Fitting a nanobody to a DUF4160 domain-containing protein

This site on a DUF4160 domain-containing protein mixes charged side chains with greasy ones at close quarters. A binder can pair up the charges or cover the nonpolar surface, but every polar group it buries gives up water and needs something in return. Here, both the structures and the verdicts on binding come from computation, not measurement.

The target sequence: MPQILRIGPYTIYFWSNENNPLEPIHVHIAEGTPSENATKIWITSTGKTLLSNNSSHIPDRILRKIMRIIESNSAAIIEKWINQFGEIRYFC

The starting nanobody: EVQLVESGGGLVQPGRSLTLSCAASGFTSSINNVGWYRQAPGKQRELVAAIVDGEAYYADSVKGRFTISRDNAKNSIYLQMNSLRPEDTALYYCAAGEDHYTYDYWGQGTQVTVSS

A model of the two together, with the target as the first chain:
Amino acid sequence: MPQILRIGPYTIYFWSNENNPLEPIHVHIAEGTPSENATKIWITSTGKTLLSNNSSHIPDRILRKIMRIIESNSAAIIEKWINQFGEIRYFC
Amino acid sequence: EVQLVESGGGLVQPGRSLTLSCAASGFTSSINNVGWYRQAPGKQRELVAAIVDGEAYYADSVKGRFTISRDNAKNSIYLQMNSLRPEDTALYYCAAGEDHYTYDYWGQGTQVTVSS
Repeated sequence: MPQILRIGPYTIYFWSNENNPLEPIHVHIAEGTPSENATKIWITSTGKTLLSNNSSHIPDRILRKIMRIIESNSAAIIEKWINQFGEIRYFC
Repeated sequence: EVQLVESGGGLVQPGRSLTLSCAASGFTSSINNVGWYRQAPGKQRELVAAIVDGEAYYADSVKGRFTISRDNAKNSIYLQMNSLRPEDTALYYCAAGEDHYTYDYWGQGTQVTVSS
């Protein structure tokens, strides 16, 4: 499971086994240990972030900050995704 | 104050269509992000469709079947739902925000039930 970024107590990651079937590129945000109830963020084909759900209930102020940082790193995240799965689809 | 009110939900058979409407009041021209989310029983609320800076985005499970649109003259947001399936059964929420990260305003939801 690649950990992409750490921002304070928050870990940004994607699951390495998301290729059956492969979802559009996304990342999760969890406080501490990764979980199934982690907040999910889509990365768009233009490098923006779009909230899928905030299941971890990250405060909006913090979530906005994290999503901006994810956008700033979108090229690196896309590269890691392609390296992991060999292909990419975008939710949008 | 901004308020969002959904309508158009109901009980329909599989394969039929529904149009959901979201009437917005108190909006300024600075609200650029609108969307539809749904929550099925026992599941987390999840994105269905969104308009961000004029571009429409869809969850894979609804792509090709659902269409989101906005009518700024009527201050209304729509979700056209075609070829409905039992798994589309959920409480559908309209949402709007000033940026594309989070949504500041949510409706109370309209129930869609797809059952034979």

Numbering runs sequentially along each chain, not by an antibody scheme. At the start, the binder's framework residues Tyr37 and Leu47 hydrogen-bond to the backbone of a target strand, its CDR2 loop lies by the target's Phe91 and Cys92, and CDR3 meets the target helix bearing Arg64. Each trial modifies the template, meaning the best design so far.

The first trial puts glutamate in place of Asp99 and serine in place of Asp104, and in the prediction this seems to hurt binding. Both aspartates form salt bridges with the target's Arg64. The variant cannot be placed reliably, so its contacts are unknown, but removing one charge and moving the other may spoil that pairing.

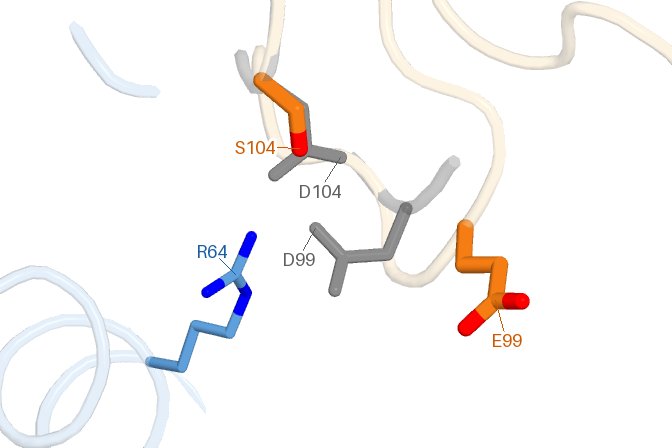
Glutamate for Asp99 and serine for Asp104 beside target Arg64, with old side chains gray, new ones orange and target residues blue. Each close-up shows one of several predicted models, with close polar atoms joined by dashes; the description keeps to bonds found in a majority of the models.

Tyrosine in place of His100 leaves the nanobody a weaker predicted binder. The histidine rests against the target's Lys48 and hydrogen-bonds to its Glu71. The larger ring may not suit that arrangement, though there is no dependable structure to confirm it.

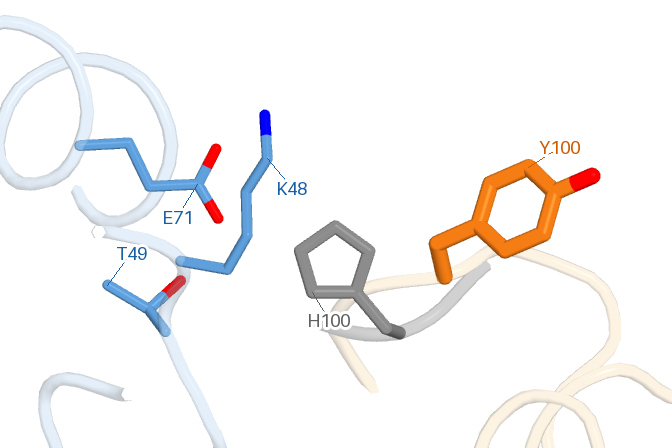
Tyrosine for His100, near target Lys48, Thr49 and Glu71.

Next come leucine in place of Tyr58, serine for His100, aspartate for Tyr101 and glutamate for Thr102. Predicted affinity goes down. Tyr101 lies along the target helix and bonds to its Glu71, while Thr102 touches the target's Asp60. The new geometry is uncertain, but those acids could repel the added ones.

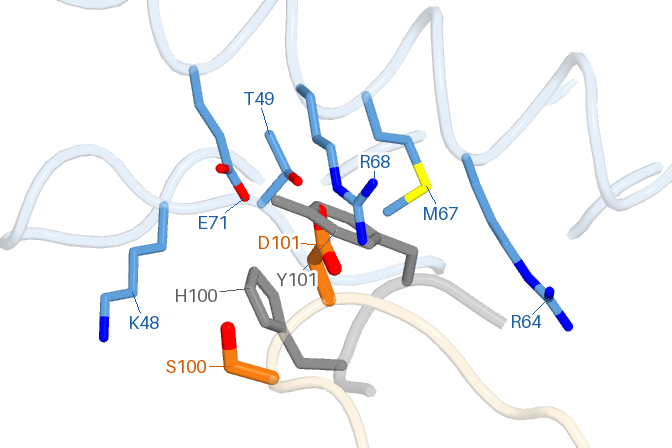
Aspartate for Tyr101 and serine for His100, with target residues including Lys48, Arg64 and Glu71.

Phenylalanine in place of Tyr57, with leucine in place of Tyr58, seems to help modelled binding. Without its hydroxyl, the ring at 57 keeps the target's Leu50 and Cys92 and adds Thr44, while residue 58 only grazes the surface. Elsewhere, binder His100 gains contact with target Leu50, and binder Gln44 loses a hydrogen bond to target Asn37. Better nonpolar packing may explain the gain, and both substitutions enter the template.

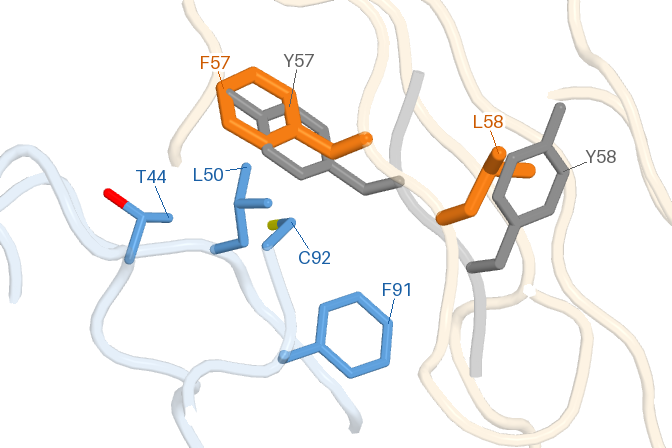
Phenylalanine for Tyr57 and leucine for Tyr58, with target Thr44, Leu50, Phe91 and Cys92.

Glycine in place of Leu58, threonine for His100 and phenylalanine for both Tyr101 and Thr102 make a far stronger predicted binder. The nanobody shifts on the target. Phe102 trades threonine's hydrogen bond to target Arg64 for a seat against the helix residues Asp60, Leu63, Arg64 and Met67. Residue 101 leaves that helix for the target's Thr44, Lys48 and Thr49, residue 100 loses steady contact, and their bonds to target Glu71 disappear. Binder Tyr103 now covers target Leu50, as Phe57 moves to target Phe91. Burying nonpolar surface plausibly outweighs the lost hydrogen bonds, though no single substitution can take the credit. This becomes the template.

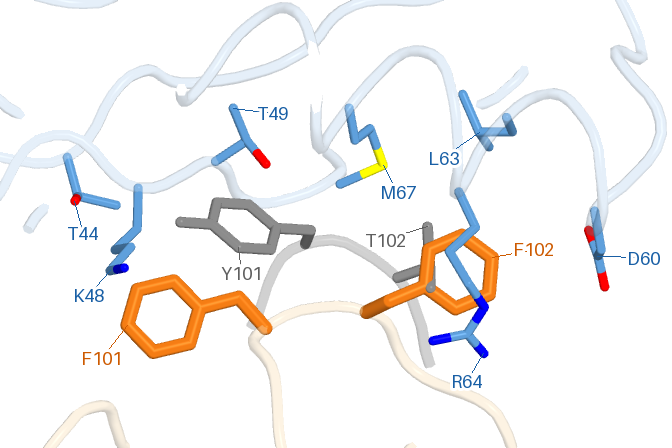
Phenylalanine for Tyr101 and Thr102, with target residues including Lys48, Thr49, Leu63 and Met67.

With tryptophan in place of both Thr100 and Phe102, predicted affinity stays about the same. Residue 100 still finds no lasting partner, and Trp102 covers the same helix residues as phenylalanine. The patch apparently accepts a larger ring without rewarding it, so the template stands.

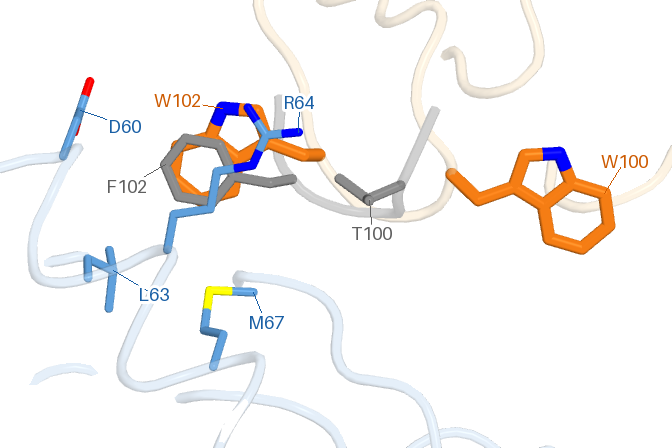
Tryptophan for Phe102 and Thr100, with target Asp60, Leu63, Arg64 and Met67.

Isoleucine in place of both Val52 and Phe102, threonine for Tyr103 and glutamine for Asp104 seem to hurt computed binding badly. The original residues meet the target's Cys92, helix patch, Leu50 and Arg64, respectively. No trustworthy arrangement emerges, but losing aromatic rings and a salt bridge together is a likely cause.

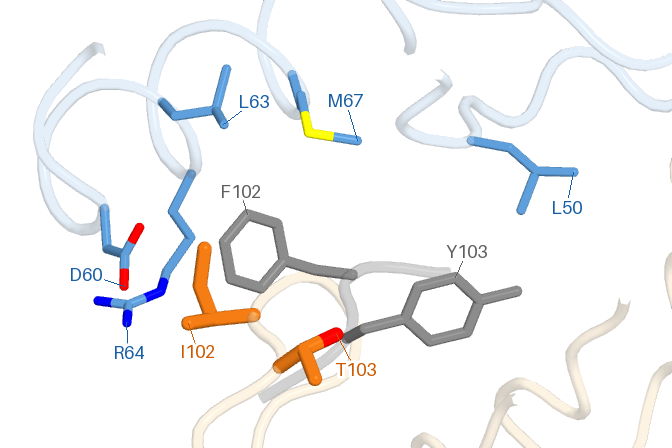
Isoleucine for Phe102 and threonine for Tyr103, with target residues including Leu50, Leu63 and Met67.

Tyrosine in place of Phe57 leaves an about equally good binder in the prediction. Either ring lies against the target's Phe91 and Cys92, suggesting that the hydroxyl matters little in this orientation. The template keeps phenylalanine.

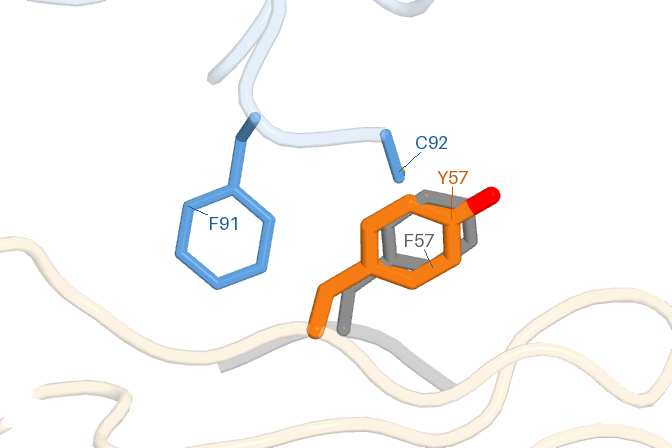
Tyrosine for Phe57, beside target Phe91 and Cys92.

With tyrosine in place of Gly58 and valine in place of Thr100, predicted affinity falls sharply. Gly58 only brushes the target's Phe91, Thr100 has no stable contact, and the variant's placement is unclear, so the contacts do not explain the drop.

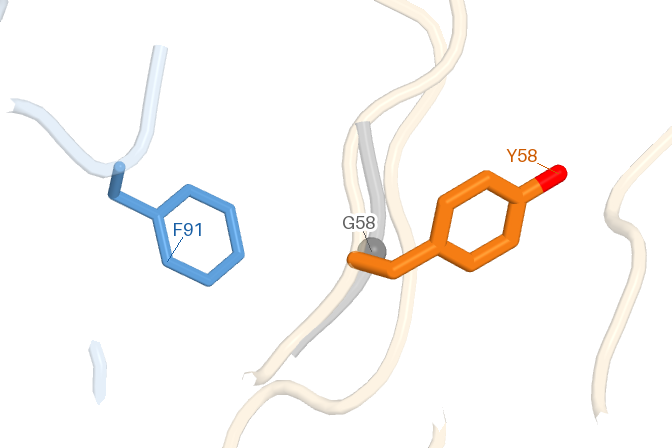
Tyrosine for Gly58, beside target Phe91.

Tyrosine in place of both Gly58 and Phe101 seems to do great harm to modelled binding. Residue 58 still skims the target's Phe91, while the ring at 101 keeps target Lys48 and Thr49 and exchanges Thr44 for Leu50. These changes look too modest for the loss. Tyr58, shared with the previous trial, is a suspect, but neither trial isolates it.

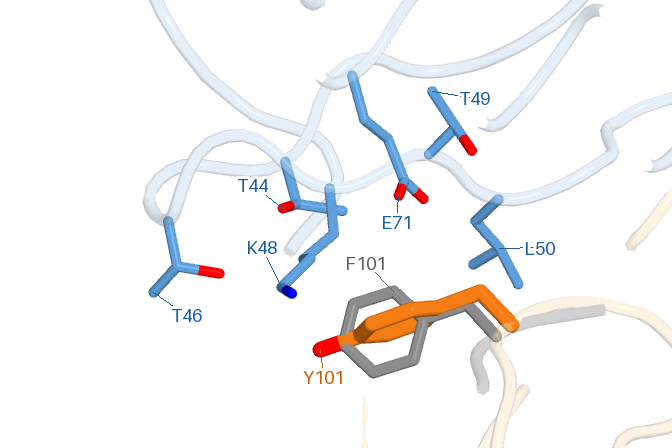
Tyrosine for Phe101, with target residues including Thr44, Lys48, Thr49 and Leu50.

Methionine in place of Ala59 gives a weaker predicted binder. Both side chains make only glancing contact with the target's Phe91. The extra length finds no new partner, and the contacts offer no clear reason for the penalty.

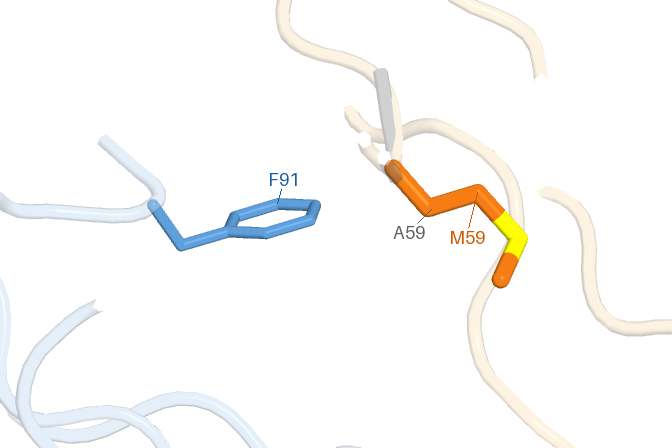
Methionine for Ala59, beside target Phe91.

With lysine in place of Phe102, predicted affinity drops steeply. The ring covers the target's Leu63 and Met67, next to its Arg64. Lysine's position is unresolved, but a flexible, positively charged chain would be a poor match for a greasy patch bordered by arginine.

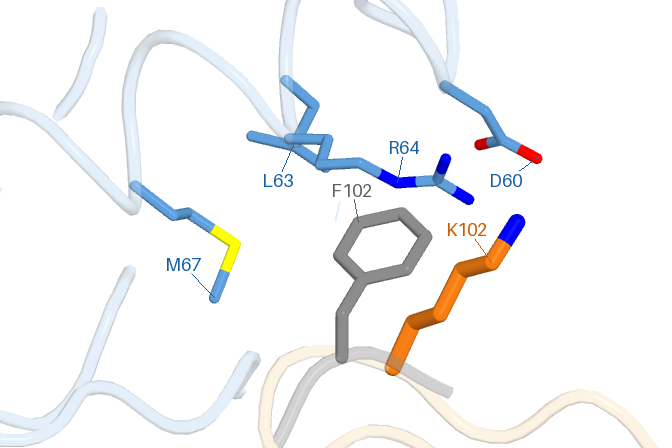
Lysine for Phe102, with target Asp60, Leu63, Arg64 and Met67.

Glutamine in place of Phe102 seems to hurt computed binding severely. It keeps contact with the target's Arg64 but lets go of Asp60, Leu63 and Met67, and binder Leu47 no longer nestles against target Ser52. Since glutamine is neutral, the missing nonpolar ring looks sufficient to explain a large loss.

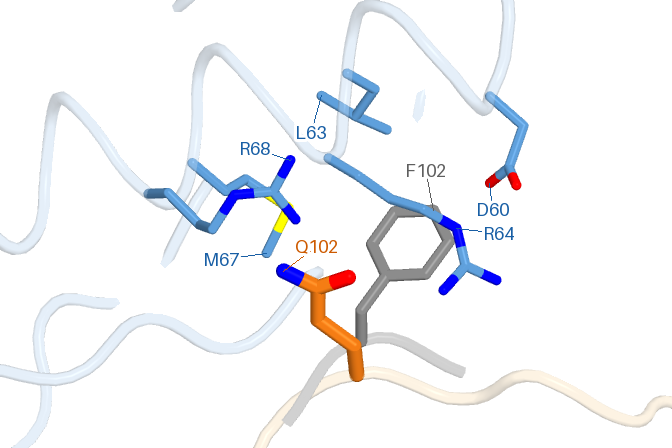
Glutamine for Phe102, with target Asp60, Leu63, Arg64, Met67 and Arg68.

Leucine in place of Phe101 leaves the nanobody a stronger predicted binder. Where the ring touches the target's Thr44, Lys48 and Thr49, leucine settles against Thr49 and Leu50. A smaller, branched hydrocarbon may fit this strand more snugly. Leu101 joins the template.

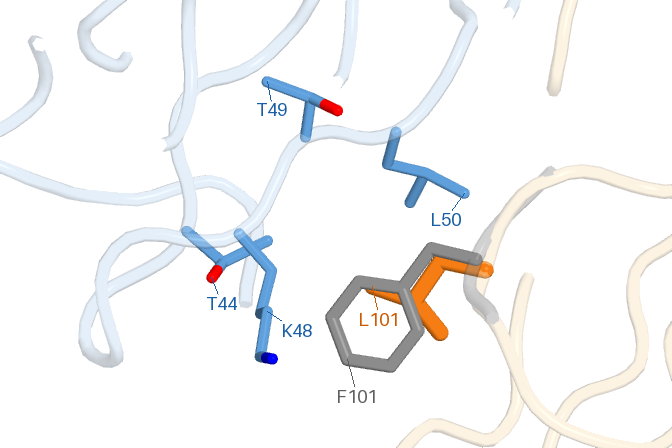
Leucine for Phe101, with target Thr44, Lys48, Thr49 and Leu50.

With asparagine in place of Asp53 and glycine in place of Phe102, predicted affinity goes far down. Binder Asp53 has no persistent contact in the template, whereas glycine removes the whole side chain covering the helix patch. That is the likelier cause, although the variant yields no reliable complex.

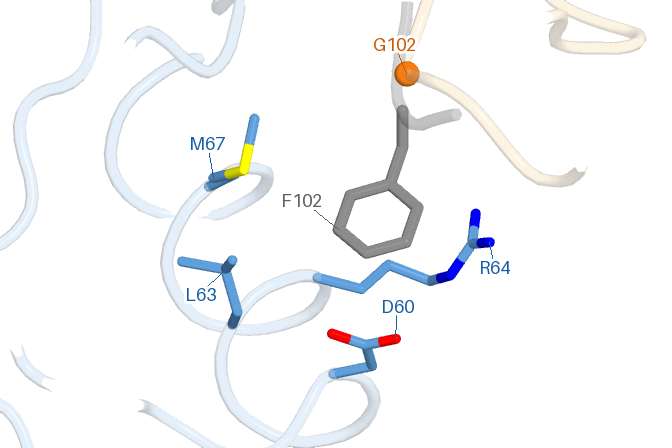
Glycine for Phe102, with target Asp60, Leu63, Arg64 and Met67.

Arginine in place of Gly58 seems to hurt predicted binding. Like glycine, it hardly reaches the target's Phe91, but binder Leu47 and Val52 lose their packing against target Ser52 and Cys92, respectively. A bulky residue here may unsettle its neighbours.

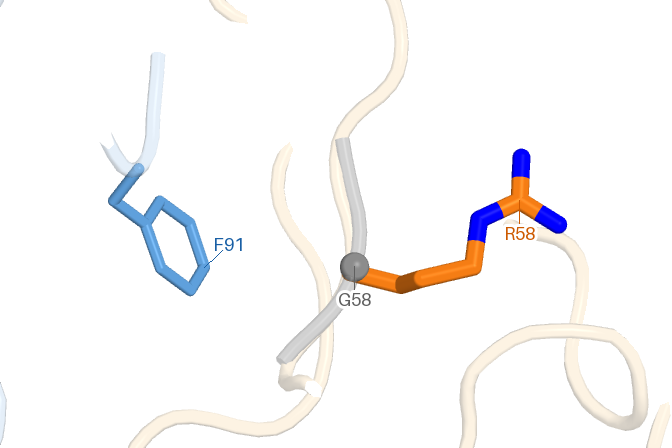
Arginine for Gly58, beside target Phe91.

The best design overall carries Phe57, Gly58, Thr100, Leu101 and Phe102. It is predicted to bind far better than the starting nanobody, with moderate confidence in the modelled interface.

Its sequence: EVQLVESGGGLVQPGRSLTLSCAASGFTSSINNVGWYRQAPGKQRELVAAIVDGEAFGADSVKGRFTISRDNAKNSIYLQMNSLRPEDTALYYCAAGEDTLFYDYWGQGTQVTVSS

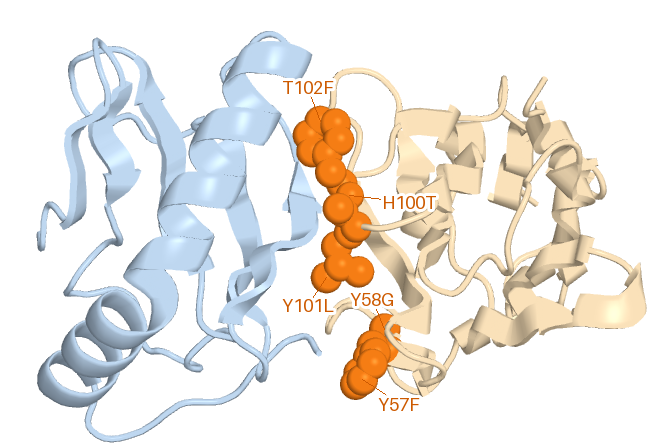
The final complex, with the target pale blue, the binder pale orange and side chains that differ from the start as orange spheres.

For this target, the predictions favor an aromatic ring at binder position 102, spread over the target's Asp60, Leu63, Arg64 and Met67. Phenylalanine serves, and tryptophan appears tolerated. At 101 they prefer leucine to phenylalanine, sharing the target's Leu50 with binder Tyr103. At 57, either phenylalanine or tyrosine suits the target's Phe91 and Cys92, while position 100 supplies no steady contact.

Polar anchors surround this packing: binder Tyr37 and Leu47 bond to the target backbone at Leu51 and Ser52, binder Asp104 pairs with target Arg64, and binder Asp60 with target Arg89. These appear in both the starting and final models, though none is tested alone. The predictions favor keeping positions 58 and 59 small, and above all avoiding a charged or polar chain such as lysine or glutamine in place of the ring at 102.